User: The target is a glutathione S-transferase from Bacteroidota, possibly just one domain of it, and the binder is an antibody Fv.

Target sequence: MNLIYHIVSAADWARQESQPSYEATSLQTEGFIHLSTKEQVAGTLSRYYQHVPDLLLLHVDTDKLTSDLRYELATNQEPFPHLYGPLNKEAVVQIDTLTGQSSL

Starting design: VH: EVQLVQSGAEVKKPGESLKISCKGSGYTFTDYNIGWVRQMPGKGLEWMGDIHPIFSLIYYSEKFKVQVTISADKSISTAYLQWSSLKASDTAMYYCARQLGNLVNAFAYWGQGTLVTVSS VL: DIVMTQTPLSLSVTPGQPASISCRSSQSLLDVLGKNRLHWYLQKPGQSPQLLIYEASKRFEGVPDRFSGSGSGTDFTLKISRVEAEDVGVYYCMQTRSLPATFGQGTKVEIK

A model of the two together, with the target as the first chain:
């Protein structure tokens, strides 16, 4: 099982609870959903989610994804997983609440 | 059976360093946050901070942020709480505790506590 | 910080009688997923705390059904339908809705 991770607000996740797939806003504005490797999660939280409350961490099994997954250079010239399409919920194998979404 | 086994009681002098441990067993260590809770003599419980071991995400209470360091060694399923310079006011019982589940951040499993006594 | 206020701070109960402990938070503990992030612990004399109730009303495994939790938002109650000798100790509520996590002051329950 190869895991990658997605950070999402609890409110956004709840709004899409009844849907078979999840769509981050970036899917419409940038064409893909931003994900992180295990090693990238802390940095992503620090850069984009500092002082943002009510976050969830989705554990995503790459073997179960139905949309196209690409690893593309982004922050710090580092490849990040980008999902070109909706995130099918069967690929979400675990969800964590992120305690203290303020700062690391 | 989920167990958290803490290191033994410590008697220290002000200014000394200390690192206490909390070893988790009976579960996958990296799947759950471990928190540290202080109880001063005759007082209530105080949350000090949490660590999410797989991501090395550490959340501190502001009260404790500069006084202690929380860490973990995933290879031996052990969380740590450490001081670089103890004070007499650090005399307390220190508990580690594990969250109940992925979406449930209640502390379900507790270590036995480590009594730290700091006196001249 | 969310302030947690417990009442009473001390309670003497005749064995077999009910007990009720109140916990009030300075801010709502209800999250956007509809969960109240309020938990109850018992610390028996000389022991580590133990979880009784999580998310306001859910009983942790192995906890007797004489313990129940209720409430939502800012007002929460722990009830013991019939207090037994082994229920002696200090009861704490804890919120995990926002950092820092905070405990109430504790309620000492004694048998008289």
């Amino acid at each position: 099982m190869n895991l990658i991770y997605h950070i999402v607000s609890a409110a956004d996740w709840a709004r899409q609870e009844s849907q078979p797939s999840y769509e981050a806003t970036s899917l419409q504005t940038e064409g893909f959903i931003h994900l992180s490797t295990k090693e990238q999660v802390a940095g992503t939280l620090s850069r984009y989610y500092q002082h943002v409350p009510d976050l969830l961490l989705l554990h995503v099994d790459t073997d179960k994804l139905t949309s196209d997954l690409r690893y593309e250079l982004a922050t710090n010239q580092e490849p990040f997983p980008h999902l070109y399409g909706p995130l099918n919920k069967e690929a979400v194998v675990q969800i964590d609440t992120l305690t203290g979404q303020s700062s690391l | 059976e989920v167990q958290l086994v803490q290191s033994g009681a410590e008697v220290k002098k002000p200014g000394e360093s200390l690192k206490i441990s909390c070893k988790g067993s009976g579960y996958t260590f990296t799947d759950y946050n471990i928190g540290w809770v202080r109880q001063m003599p005759g007082k209530g419980l105080e949350w000090m901070g949490d660590i999410h071991p797989i991501f090395s995400l550490i959340y501190y209470s502001e009260k404790f942020k500069v006084q202690v360091t929380i860490s973990a060694d995933k290879s031996i399923s052990t969380a740590y709480l450490q001081w670089s310079s103890l004070k007499a006011s650090d005399t307390a019982m220190y508990y580690c505790a594990r969250q109940l589940g992925n979406l449930v951040n209640a502390f379900a499993y507790w270590g036995q506590g480590t009594l730290v006594t700091v006196s001249s | 910080d969310i302030v947690m206020t417990q009442t009473p701070l001390s309670l003497s109960v005749t064995p077999g009688q009910p007990a009720s402990i109140s916990c009030r938070s300075s801010q709502s503990l209800l999250d956007v997923l509809g969960k109240n992030r309020l938990h109850w612990y018992l610390q028996k004399p000389g022991q580590s705390p133990q979880l009784l109730i999580y998310e306001a009303s859910k009983r942790f495994e192995g906890v007797p059904d004489r313990f129940s939790g209720s409430g939502s938002g800012t007002d929460f109650t722990l009830k013991i339908s019939r207090v037994e000798a082994e229920d002696v100790g200090v009861y704490y509520c804890m919120q995990t809705r926002s950092l820092p996590a905070t405990f109430g002051q504790g309620t000492k329950v004694e048998i008289k």

What is the site like?

Expert: It spans target helices (A10, K38, V41, A42, L45), strands (Y5, L57, D96, T97) and loops (D54, G100), mixing nonpolar and charged side chains. Numbering is sequential along each chain and follows no antibody scheme. All structures and binding outcomes here are predictions, with no measurements behind them.

User: What do heavy L103I and light V32Q do in the first round?

Expert: The pair is predicted to weaken binding, so the start remains the running best. Heavy L103 lies against target I95, D96 and T97, and light V32 against target A10 and D54. One swap moves a branch point and the other adds length and polarity. The variant cannot be placed reliably, and either could be responsible.

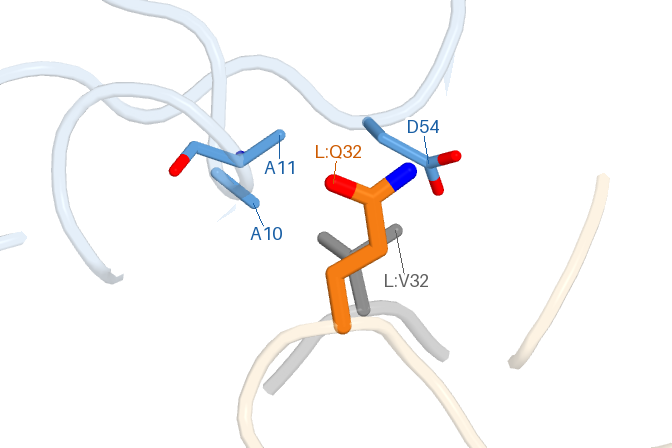
Light V32Q is shown with the old side chain in gray, the new one in orange, and target A10, A11 and D54 in blue. The close-ups each come from a single predicted structure, whose polar contacts are dashed; only those that persist from model to model count as bonds in the text.

User: And heavy D50I with heavy Y59G?

Expert: This variant underperforms the start in silico. Heavy D50 has no consistent target contact, while heavy Y59 rests on target L104. The new arrangement is uncertain: glycine removes the ring, but losing the aspartate could also unsettle the antibody itself.

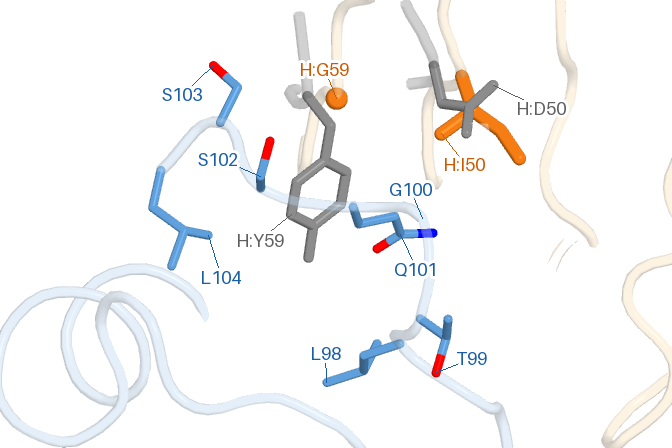
Heavy Y59G and D50I appear with target residues L98 through L104.

User: What about heavy L103D with light L99Y?

Expert: Predicted affinity is higher, and both swaps enter the running best. Heavy 103 gives up its contacts along target I95, D96 and T97, only grazing I95 as aspartate. Light 99, which touched target G100, now covers T99 too, and light L33 gains contact with target L56. The larger ring may suit that loop, but neither swap can take the credit alone.

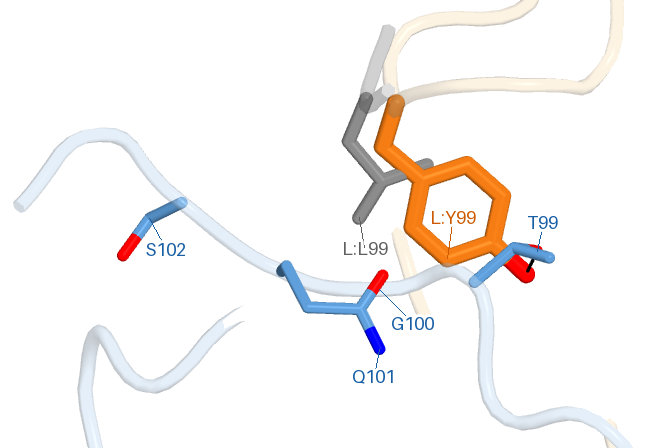
Light L99Y is drawn beside target T99, G100, Q101 and S102.

User: How do heavy F55P and light R97Y fare?

Expert: They are predicted to impair binding severely. In the running best, heavy F55 nestles among target Y5, K38, V41 and L57, and light R97 forms a salt bridge with target D54. No dependable pose emerges, plausibly because both that phenyl ring and the positive charge are gone.

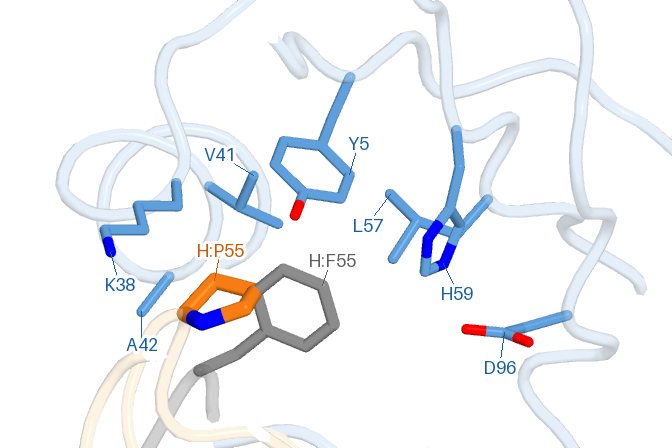
Heavy F55P is shown among target Y5, K38, V41 and L57.

User: What happens with heavy F55E and heavy D103L?

Expert: Predicted affinity is far lower, with no trustworthy placement. Glutamate brings a charge to the largely nonpolar patch that heavy F55 occupies, which looks unfavorable. However, restoring leucine in place of heavy D103, which skims target I95, may also contribute.

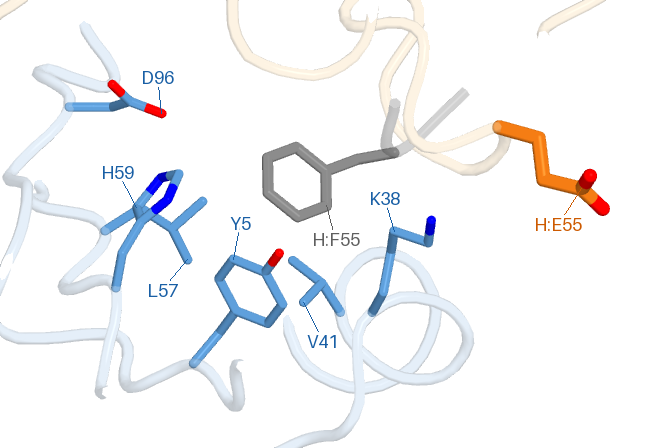
Heavy F55E appears with target Y5, K38, V41, L57 and D96.

User: And heavy L57W with light R97Y?

Expert: These greatly underperform the running best in silico. Heavy L57 sits against target A42 and L45, where tryptophan may be too bulky, and tyrosine cannot replace light R97's salt bridge to target D54. The new contacts are unresolved, and the two effects cannot be separated.

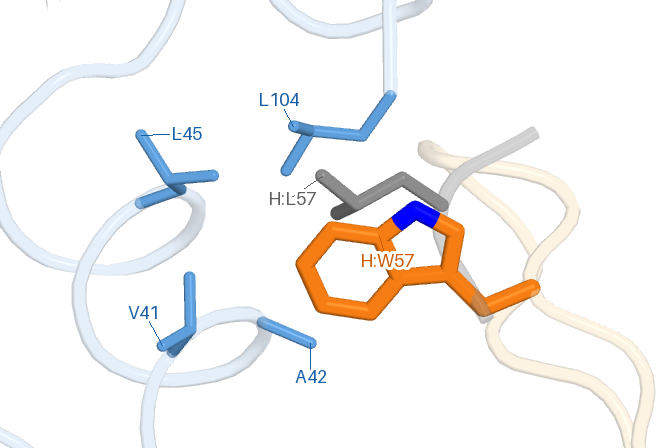
Heavy L57W is drawn near target V41, A42, L45 and L104.

User: What does light Y99D do alone?

Expert: It is predicted to weaken binding sharply. The tyrosine lies over target T99 and G100, whereas the aspartate variant has no reliable pose. A short, negatively charged side chain probably makes a poor substitute for a ring against this loop.

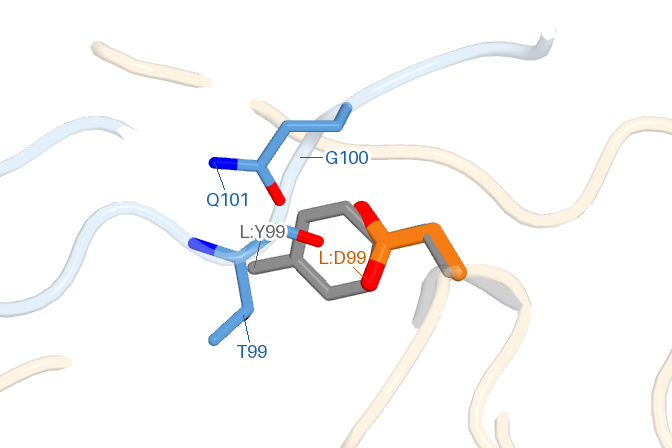
Light Y99D is laid onto the earlier design's pose beside target T99, G100 and Q101.

User: And light R97L?

Expert: Predicted affinity is much lower. Leucine cannot form the arginine's salt bridge with target D54, and the complex becomes uncertain. Because this swap stands alone, it offers more direct evidence that the charge pair matters.

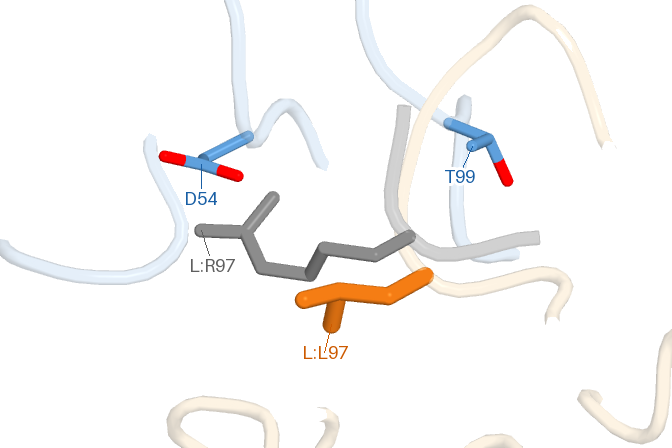
Light R97L is shown with target D54 and T99.

User: How about heavy D103N with light Y99T?

Expert: Together they are predicted to impair binding greatly. Heavy 103, at the edge of target I95, loses its charge, while light 99 loses the ring that covers target T99 and G100. Either loss could matter, and the replacement contacts cannot be read with confidence.

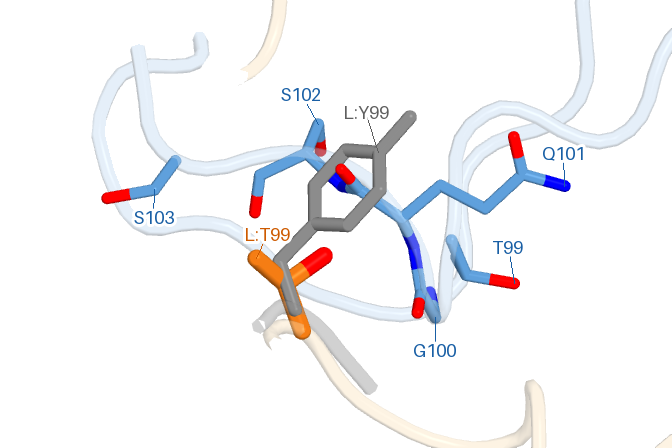
Light Y99T appears alongside target residues T99 through S103.

User: What about heavy D103T by itself?

Expert: It underperforms in silico by a wide margin, leaving no settled pose. Heavy D103 only brushes target I95, so the contacts do not explain this result. The aspartate might influence the shape or charge of its own loop.

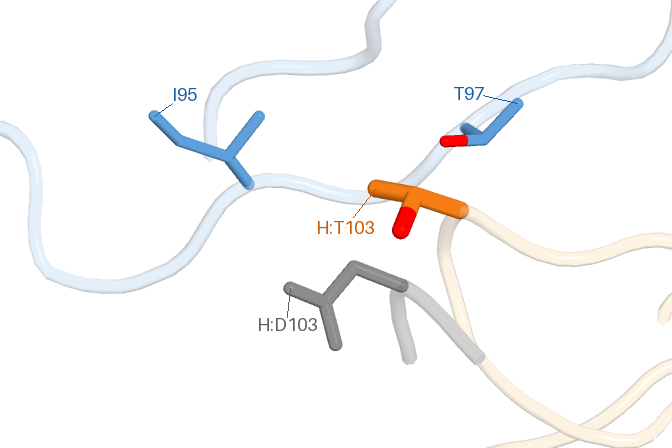
Heavy D103T is drawn next to target I95 and T97.

User: What comes of heavy I54Y with heavy F55W?

Expert: Binding is predicted to weaken substantially. Heavy I54 leans on target K38, beside heavy F55 in its patch of target Y5, K38, V41 and L57. Enlarging both neighbors may crowd that surface, though without a credible pose neither swap can be singled out.

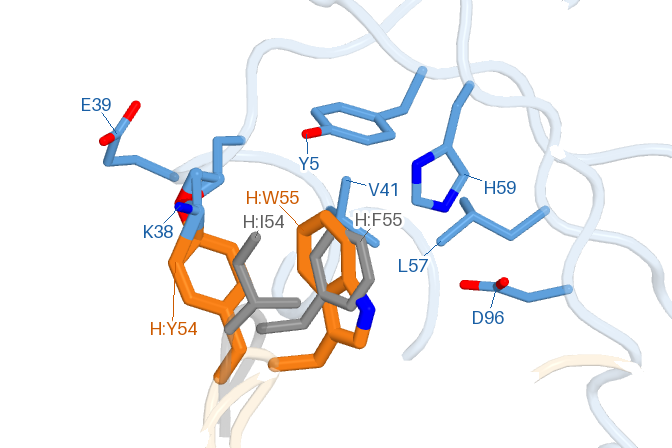
Heavy I54Y and F55W are shown with target Y5, K38, V41 and L57.

User: And light V32D with light L33H?

Expert: Predicted affinity is far lower for this pair. In the running best, light V32 touches target A10 and light L33 touches target L56. The variant's placement is unclear, but polar replacements would plausibly suit these nonpolar partners poorly.

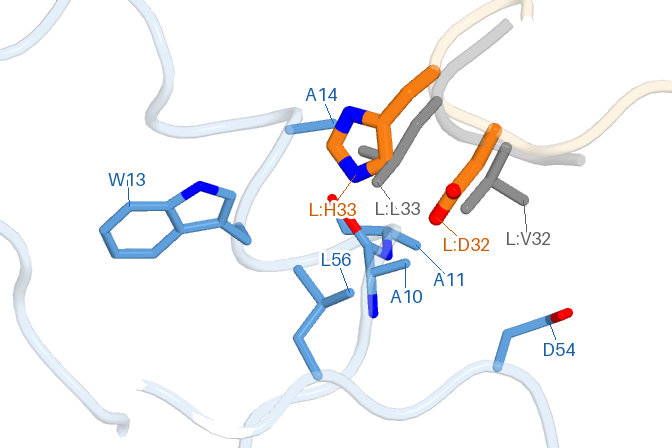
Light V32D and L33H are laid onto the earlier design's pose near target A10, D54 and L56.

User: How does light L33F compare?

Expert: It underperforms the running best in silico. The leucine meets target L56, while phenylalanine yields no dependable contacts. Both are hydrophobic, which suggests that size or shape also counts here.

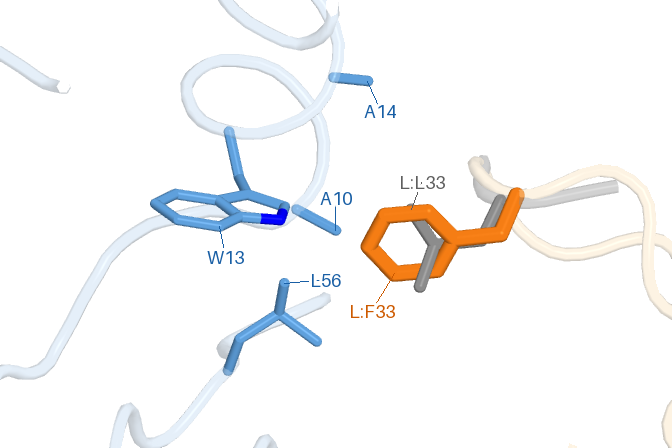
Light L33F is overlaid on the earlier design's pose with target A10, W13, A14 and L56.

User: What about light Y99H?

Expert: This swap is predicted to strengthen binding and joins the running best. Tyrosine rests on target T99 and G100; histidine stays against T99 and forms a hydrogen bond to its backbone. Heavy N105 also gains a hydrogen bond to target T99. The smaller ring seems to keep useful surface contact while placing a nitrogen within reach of the loop's backbone.

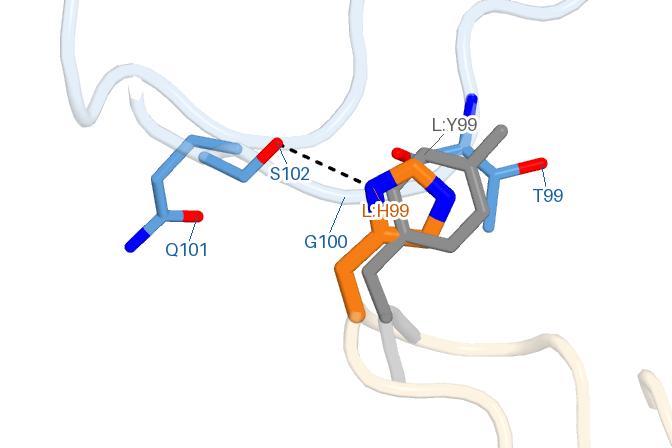
Light Y99H appears beside target T99, G100, Q101 and S102.

User: And heavy Y59Q with heavy N102Y?

Expert: They are predicted to impair binding heavily. Heavy Y59 contacts target L104, while heavy N102 lies against target Q94 and D96 and shares a backbone hydrogen bond with target T97. Glutamine removes a ring, and a bulky tyrosine might disturb the backbone pairing, but the variant's geometry is too uncertain to tell.

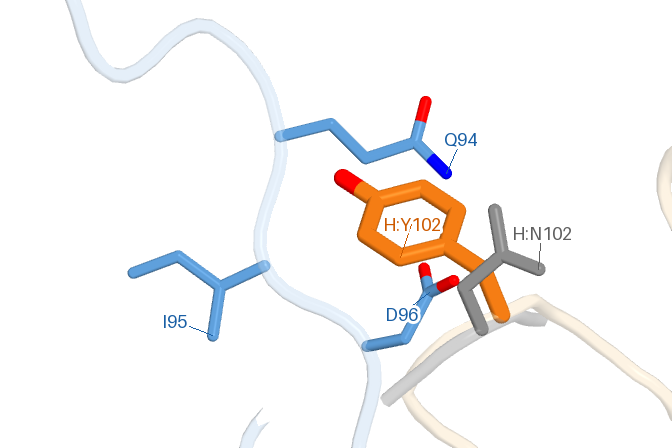
Heavy N102Y is drawn with target Q94, I95 and D96.

User: What does heavy I54W do?

Expert: It is predicted to improve binding greatly and is carried forward. Tryptophan keeps the isoleucine's contact with target K38 and adds a hydrogen bond to target Y5. Elsewhere, light H99 gains a backbone hydrogen bond with target S102. The indole probably helps by offering both a broad face and an NH donor. Heavy 54 can therefore accept a large ring, at least with heavy F55 retained.

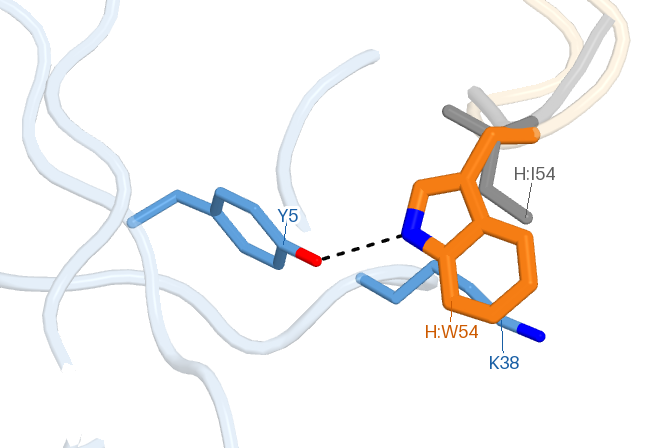
Heavy I54W is shown beside target Y5 and K38.

User: Which design ranks highest overall?

Expert: The one carrying heavy I54W, heavy L103D and light L99H relative to the start, which it far outperforms in silico. Its modelled interface is confident.

Final design: VH: EVQLVQSGAEVKKPGESLKISCKGSGYTFTDYNIGWVRQMPGKGLEWMGDIHPWFSLIYYSEKFKVQVTISADKSISTAYLQWSSLKASDTAMYYCARQLGNDVNAFAYWGQGTLVTVSS VL: DIVMTQTPLSLSVTPGQPASISCRSSQSLLDVLGKNRLHWYLQKPGQSPQLLIYEASKRFEGVPDRFSGSGSGTDFTLKISRVEAEDVGVYYCMQTRSHPATFGQGTKVEIK

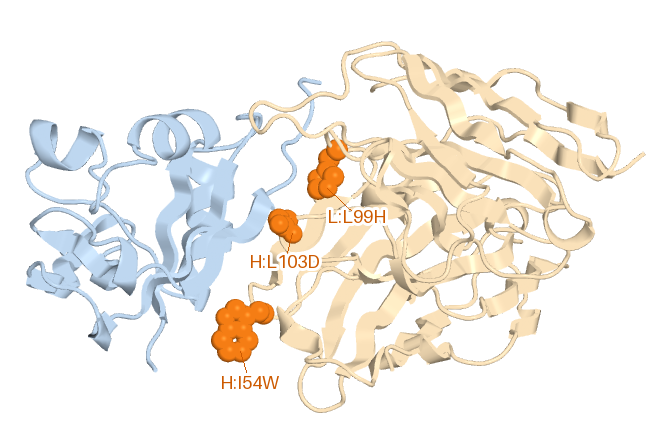
The whole final complex shows the target in pale blue and the binder in pale orange, with side chains that differ from the start as orange spheres.

User: What does this target want from a binder?

Expert: The predictions favor aromatic and nonpolar side chains around the target's K38 helix: heavy W54 against target K38 and hydrogen-bonded to Y5, heavy F55 among target Y5, K38, V41 and L57, and heavy L57 on target A42 and L45. Modest aliphatic residues, light V32 and L33, suit the surface around target A10.

On the polar side, they favor light R97's positive charge opposite target D54, and a compact hydrogen-bonding ring at light 99. In the final model, light H99 touches target T99 and Q101 and pairs its backbone with target G100 and S102. Heavy N102 and N105 add hydrogen bonds to target T97 and T99, respectively. Aspartate is favored at heavy 103, although no contact explains why.

The single swaps argue against leucine at light 97, aspartate at light 99, phenylalanine at light 33 and threonine at heavy 103. Replacing heavy F55, L57, Y59 or N102, or making light V32 polar, also looks unfavorable, but that evidence comes only from paired swaps.